# Nanobody recognition of the UPF0102 protein A2621_00360

A glutamine near the end of a helix marks this site on the UPF0102 protein A2621_00360 from Alphaproteobacteria. The starting nanobody surrounds it with framework, CDR2 and CDR3 residues, and also reaches the neighbouring strands and loops. All structures and binding effects described here are model predictions, and experiments might show something different.

Target sequence: MKTDKSQRGTLSYKKGLWAEEWGALVLRLKGHRILEKRYKTPGGEIDLITETLDHIVFVEVKARATLSEAAYALTPKQKSRLHTAALYYLQRNPSVKKCRFDVLLVKPGSFPVHLKNILWNE

Starting nanobody: QVQLQESGGGLVQPGGSLRLSCAASGSGFRIYVMGWYRQVPGKERELVATIDSRGVTYFADSARGRFTISRGNAKNTVYLQMNNLKPEDTAVYYCWSVARGGEWESTWGQGTQVTVSS

Co-folded model of the target and the binder:
């Protein structure tokens, strides 16, 4: 067995690959169904698109050294790109559900911080 | 809550034109995009054209070059000008919007029939 010689394993956290998979796992545990990962559009990319009973949720996953939600905000440019990509998705996948934008802050060894409904226009 | 009211559908001969309009009403909302979808019975709704709050338009291949989309000045109204209509354009045309009052919501109109036949 390849792992018999390992110390008790800690999954190595890498931005991009593991952040999105960890985020997807956490959201599944919270009752989300994953619709898309790394959804690319001409105007931007969305890390995860998920569905709950009541919502379509557009999720940005951020790997950070700290999980303080007060110290984290999306820049106007980041918000604009998420907005554009979300509209691109909805045009091709229309839904009757409400939509929201969430940020999931992840750090290895810590439970993620889930900031709900964080994208405001104006 | 936003509500959509369509008008302008009807019967037209091949090669003819129609102008559809859709007015969004209600209070406490901001519209990000408006547009038109169409549906032939037994098929899924398909995008025709959209216009966002910056005036950027998008057209499906079947509509590009024959249809134009515009917004009314200072109003939450969108117009679809359909020229050189063909029998395959026969469908129910639905106005569609994405708007925010609290959360983002998409809203559909009730649809207006467009029939292209000789």
């Amino acid at each position: 067995m390849k792992t018999d010689k390992s110390q008790r394993g800690t999954l190595s956290y890498k931005k991009g690959l593991w952040a999105e998979e960890w985020g997807a796992l956490v959201l599944r545990l919270k009752g989300h169904r994953i619709l898309e990962k790394r959804y690319k559009t001409p105007g931007g990319e969305i890390d995860l698109i998920t569905e709950t009973l009541d919502h379509i949720v557009f999720v940005e996953v951020k790997a950070r050294a700290t999980l303080s939600e007060a110290a984290y905000a999306l820049t106007p440019k980041q918000k604009s790109r998420l907005h554009t990509a979300a509209l691109y998705y909805l045009q091709r996948n229309p839904s009757v559900k409400k939509c929201r934008f969430d940020v999931l802050l992840v750090k290895p060894g810590s439970f993620p911080v889930h900031l709900k409904n964080i994208l405001w226009n104006e | 809550q936003v509500q959509l009211q369509e008008s302008g559908g009807g019967l037209v001969q091949p090669g003819g034109s129609l102008r559809l309009s859709c007015a969004a009403s209600g209070s406490g909302f901001r519209i990000y995009v408006m547009g038109w979808y169409r549906q032939v019975p037994g098929k899924e709704r398909e995008l025709v054209a959209t216009i966002d709050s910056r005036g950027v338009t998008y057209f499906a291949d079947s509509a590009r070059g024959r249809f134009t989309i515009s917004r009314g000045n200072a109003k939450n109204t969108v117009y679809l000008q359909m020229n050189n209509l063909k029998p395959e354009d026969t469908a129910v045309y639905y106005c569609w919007s994405v708007a925010r009052g609290g959360e983002w919501e998409s809203t559909w109109g009730q649809g207006t029939q467009v029939t292209v036949s000789s």

Residues are numbered sequentially along each chain, without an antibody numbering scheme. Each candidate is built from and compared with the reference, the best design up to that point.

## The helix face around L87

V33M in CDR1 makes predicted binding much stronger. The valine only grazes target L87, whereas methionine rests against it, and framework L47 gains contact with target Q91. The longer, flexible side chain probably fills space beside the hydrophobic helix face. This candidate becomes the reference.

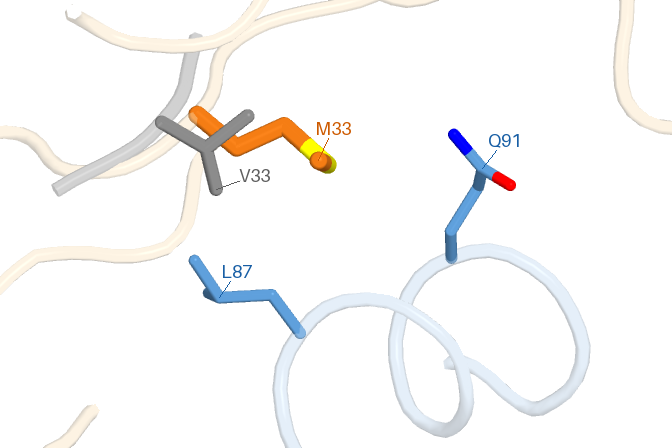
V33M beside target L87 and Q91, with the old side chain in gray, the new one in orange and target residues in blue. Only one of the repeated predictions is pictured each time, with dashes for its possible hydrogen bonds; some don't hold up in repeat predictions, and the text doesn't count them.

With V98F in CDR3, the modelled interface deteriorates sharply. Phenylalanine keeps the valine's contacts with target L87 and L90 and adds C99. However, binder W104 loses target A86 and L87, and binder W96 loses Q91, suggesting that the ring crowds its neighbours off the helix.

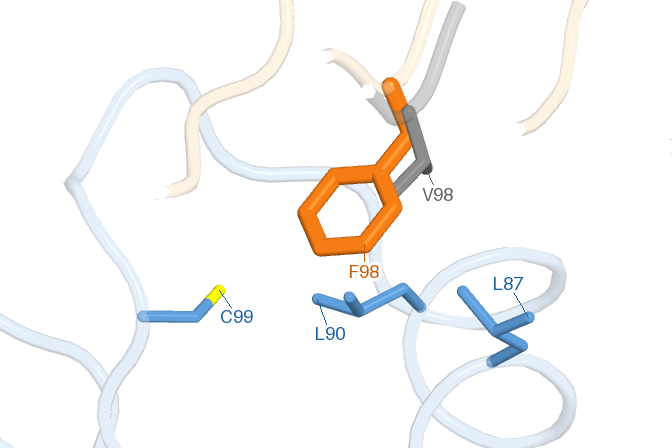
V98F with target L87, L90 and C99.

## CDR2 and the end of the helix

D52T leaves predicted binding essentially unchanged. Neither side chain touches the target consistently, which may explain why removing the charge matters little. Binder Y32 gains contact with target H83, but the mutation is not kept.

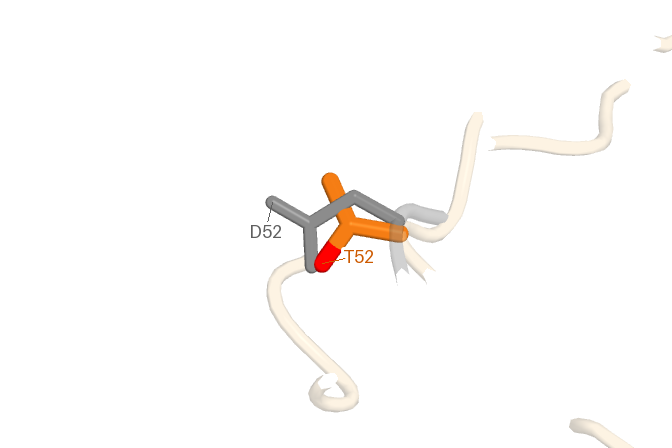
D52T, with no target residue close enough to be drawn.

Predicted affinity also stays about level with Y58T. The tyrosine lies against target Q91 and R92, while threonine gives up R92 and both touches and hydrogen-bonds to Q91. The polar contact may offset the lost aromatic surface, and the reference retains Y58.

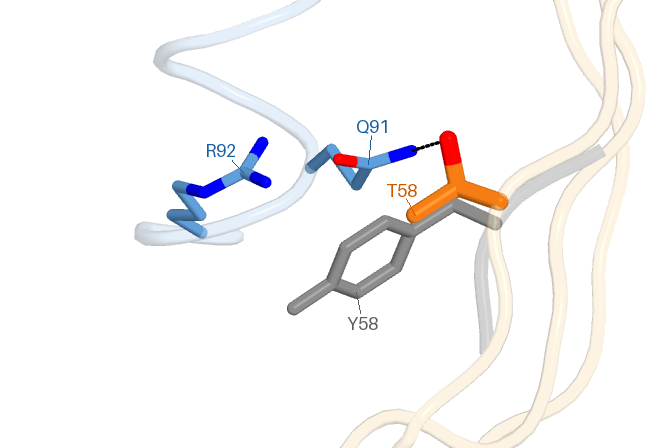
Y58T with target Q91 and R92.

## CDR3 and the target's C-terminal tail

For R100M, predicted binding is reduced. The binder's arginine only brushes target L119, W120 and N121, whereas methionine settles against W120, N121 and E122. Meanwhile, binder R30 loses its hydrogen bond to the E122 backbone, and binder E103 loses contact with target K98. A charged, hydrogen-bonding side chain may suit this acidic chain end better than a nonpolar one.

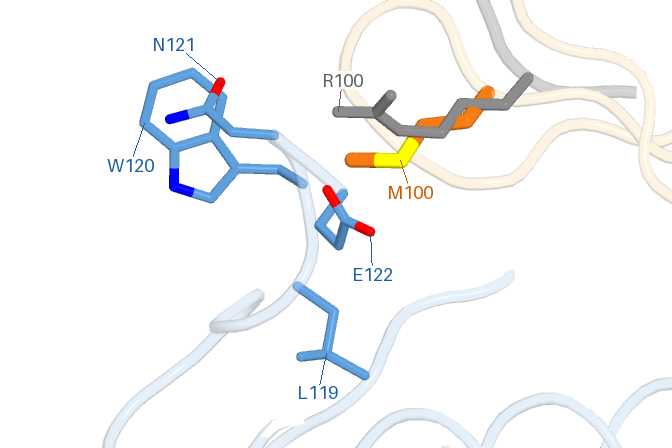
R100M with target L119, W120, N121 and E122.

R100F+W104D gives much weaker predicted binding, and the complex cannot be modelled reliably. In the reference, binder W104 contacts target H83, A86, L87, L90, C99 and F101, and its backbone hydrogen-bonds to that of C99. Putting a small, charged aspartate in this largely hydrophobic pocket is a likely cause, although the two mutations are not separated.

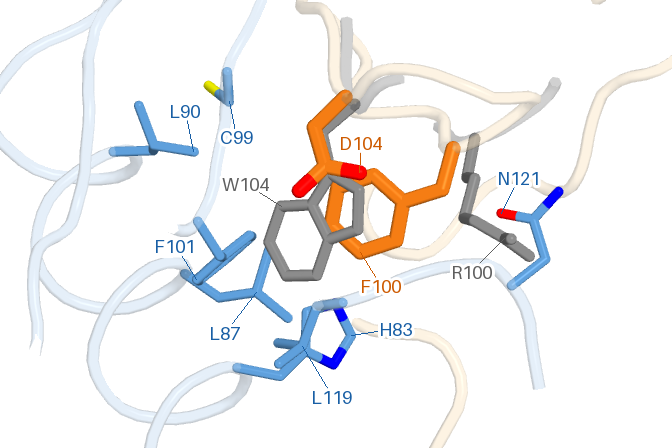
R100F+W104D with target H83, L87, L90, C99, F101, L119 and N121.

Under R100P, the modelled interaction gets far weaker. Proline makes no lasting contact where arginine skimmed the tail. Binder Y32 gains target H83 and the G102 backbone hydrogen-bonds to target N117, but binder R30 loses its bond to E122, W96 loses Q91 and V98 loses L90. Proline's restricted backbone may reshape CDR3 and loosen its hold on the helix.

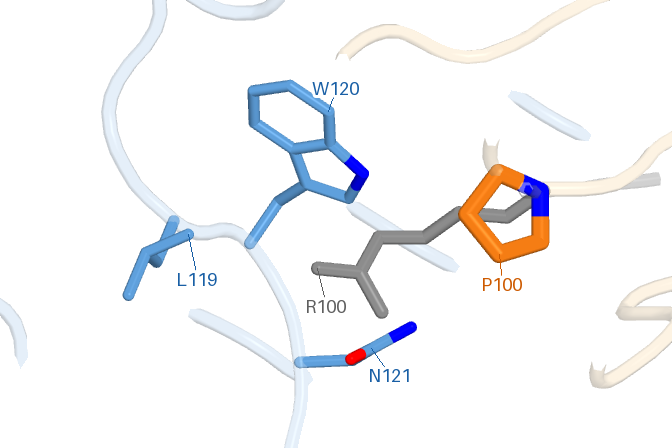
R100P with target L119, W120 and N121.

## The helix and its flanking strands and loop

V98W lowers predicted affinity greatly and leaves the binding geometry uncertain. Valine fits against target L87 and L90, and the far larger indole probably lacks room there, as phenylalanine appears to.

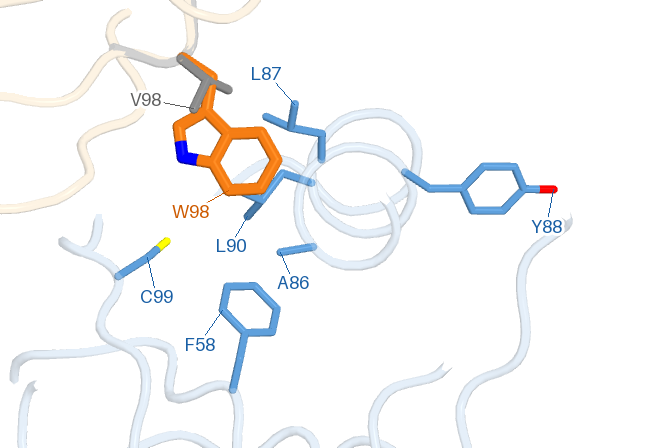
V98W laid onto the reference pose, with target F58, A86, L87, Y88, L90 and C99.

The modelled interface deteriorates severely with T50V+E103D, and no dependable arrangement emerges. In the reference, binder T50 hydrogen-bonds to target Q91, while binder E103 hydrogen-bonds to target H55 and lies against K98. Valine lacks the hydroxyl and aspartate has a shorter reach, so either mutation, or both, could be responsible.

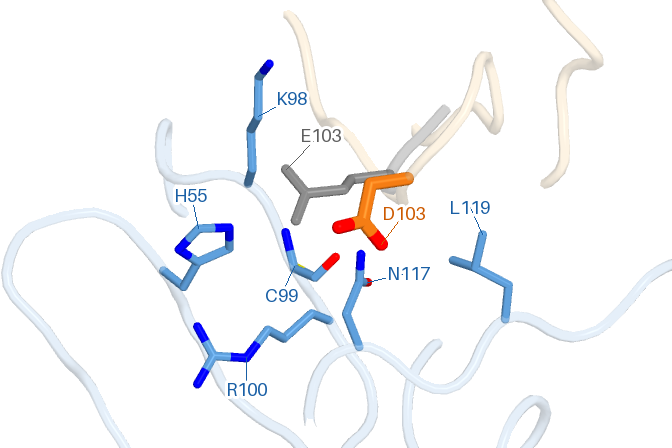
E103D from T50V+E103D, laid onto the reference pose, with target H55, K98, C99, R100, N117 and L119.

Y58N has no appreciable effect on predicted binding. Asparagine replaces the tyrosine's surface contacts with target Q91 and R92 with a hydrogen bond to Q91. Binder Y32 gains target H83, while L47 loses Q91. Like threonine, a small polar residue seems sufficient here, though it is not carried forward.

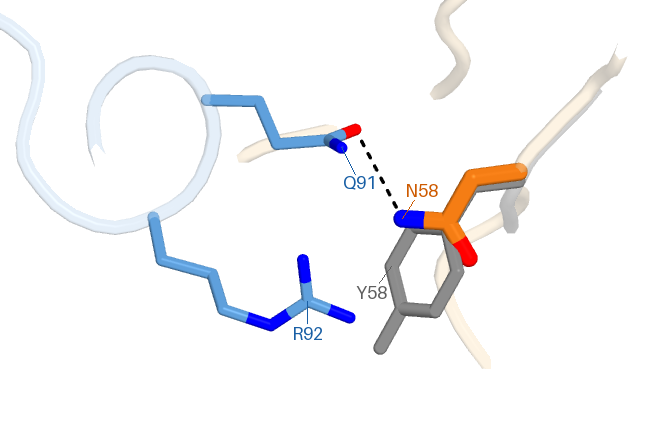
Y58N with target Q91 and R92.

S106H in CDR3 makes predicted binding much weaker. Histidine preserves the serine's hydrogen bond to the target S95 backbone and adds surface contact with S95, while binder L47 loses Q91. These contacts do not explain so large a drop, especially as Y58N loses the same L47 contact without penalty.

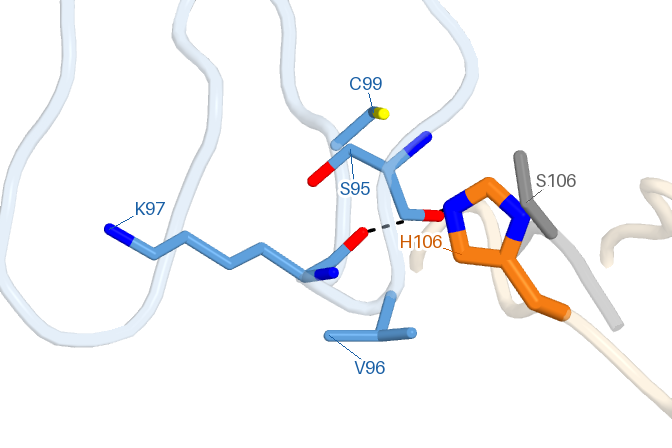
S106H with target S95, V96, K97 and C99.

Predicted affinity is far lower for T50H, which yields no trustworthy pose. Threonine both touches and hydrogen-bonds to target Q91. Histidine can also form hydrogen bonds, but its ring may be too bulky to do so in the same space.

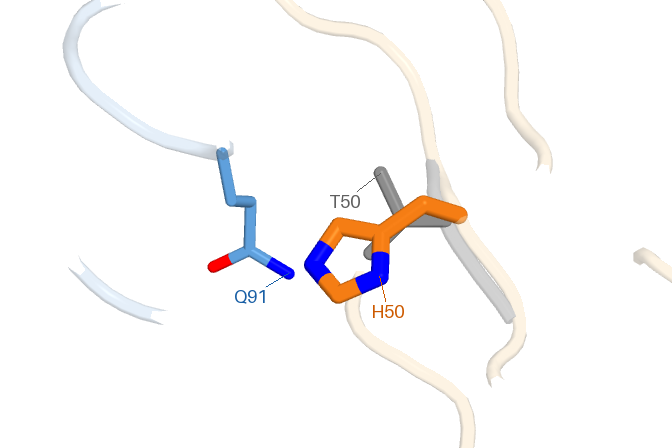
T50H laid onto the reference pose, with target Q91.

## CDR1 and its neighbours along the helix

With Y32L, predicted binding is improved. Both side chains contact target L87, and a compact aliphatic residue may fit this surface better, although the contacts alone do not show why. Binder R30 again loses its hydrogen bond to the target E122 backbone, so that bond appears dispensable. Y32L joins V33M in the reference.

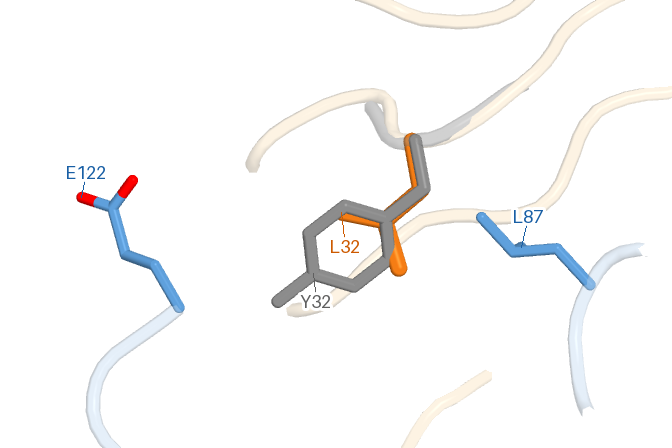
Y32L with target L87 and E122.

M33I+Y58N leaves the modelled interaction about as strong as before. Isoleucine keeps the methionine's contact with target L87 and also reaches Q91. The tyrosine, which in this reference touches target Q91 and R92 and hydrogen-bonds to R92, gives way to an asparagine bonded to Q91. Since Y58N alone was neutral earlier, isoleucine is probably an adequate substitute at position 33. Neither mutation is kept.

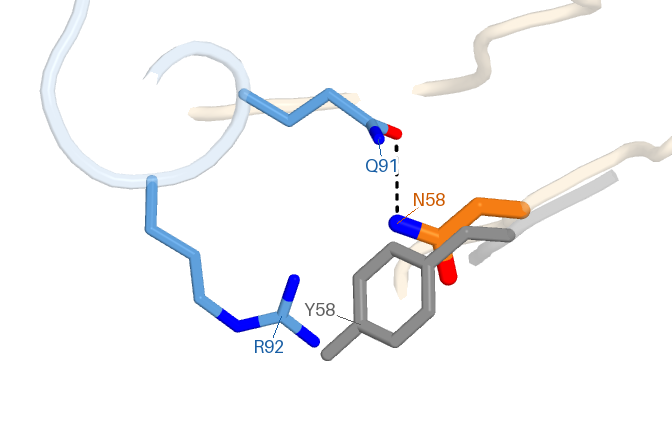
Y58N from M33I+Y58N, with target Q91 and R92.

L32N+V98L reduces predicted binding substantially. Asparagine still touches target L87, but leucine at binder position 98 keeps only L90 of the valine's partners. Binder M33 gains target Q91, while W96 loses both L90 and Q91. This resembles the crowding inferred for V98F, although placing a polar residue beside L87 may also contribute.

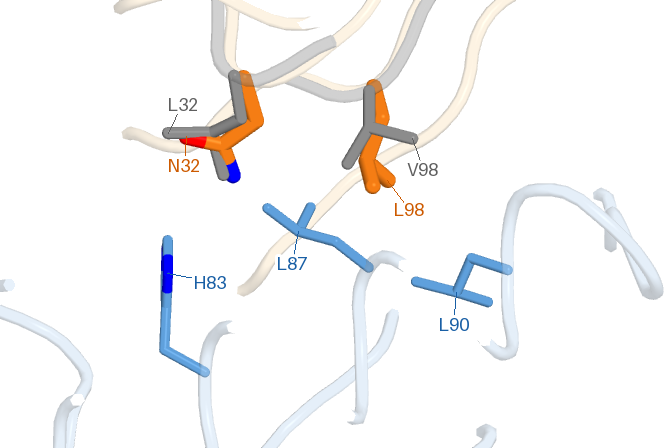
L32N+V98L with target H83, L87 and L90.

## CDR3 and the S95 loop

For G101R+S106Q, the modelled interaction gets stronger. Neither glycine nor arginine at binder position 101 makes a persistent target contact. Glutamine keeps the serine's hydrogen bond to the target S95 backbone, adds bonds to the S95 side chain and K97 backbone, and lies against S95. Binder W108 also bonds to the S95 backbone, while Y58 loses target R92 and E105 loses contact with K98.

A flexible amide seems to match this loop better than a histidine ring. S106Q is thus the more plausible contributor, but G101R could influence the shape of CDR3, and neither is tested alone. Both are carried forward.

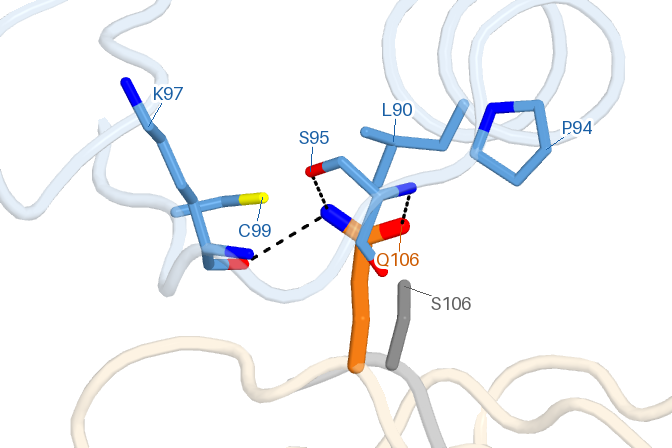
S106Q from G101R+S106Q, with target L90, P94, S95, K97 and C99.

## The whole interface

The best design overall is Y32L+V33M+G101R+S106Q. Its predicted binding is much stronger than that of the starting nanobody, and its interface is modelled with confidence.

Final nanobody: QVQLQESGGGLVQPGGSLRLSCAASGSGFRILMMGWYRQVPGKERELVATIDSRGVTYFADSARGRFTISRGNAKNTVYLQMNNLKPEDTAVYYCWSVARRGEWEQTWGQGTQVTVSS

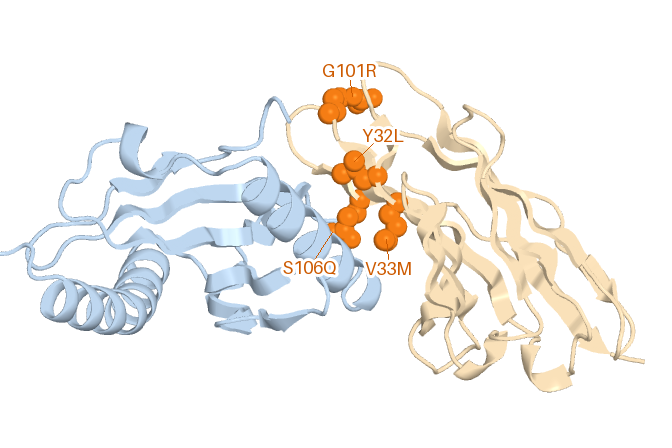
The final complex, with the target in pale blue, the binder in pale orange and side chains that differ from the start as orange spheres.

The predictions favor closely fitted hydrophobic side chains along target H83, L87 and L90. Binder W104 fills the pocket between helix and strands, with W96 and a small valine at position 98 beside it. In CDR1, leucine suits position 32, where it finally rests against target H83, and methionine or probably isoleucine suits position 33.

Around this core, the predictions favor polar groups of suitable reach: binder T50 at target Q91, E103 at H55, and Q106, as tested with R101, along the S95 loop. Framework Y37, L47 and W108 support the contacts around target Q91 and P94. Binder R100 is worth retaining, and in the final model it hydrogen-bonds to the backbone of target W120 and E122. Binder positions 52 and 58 tolerate the small polar replacements tried.

The models argue against larger residues at binder position 98, histidine at 50 or 106, and methionine or proline at 100. They also disfavor R100F+W104D, T50V+E103D and L32N+V98L as pairs. An added contact is a poor guide by itself, particularly when it comes with W96 or W104 losing their hold on the helix.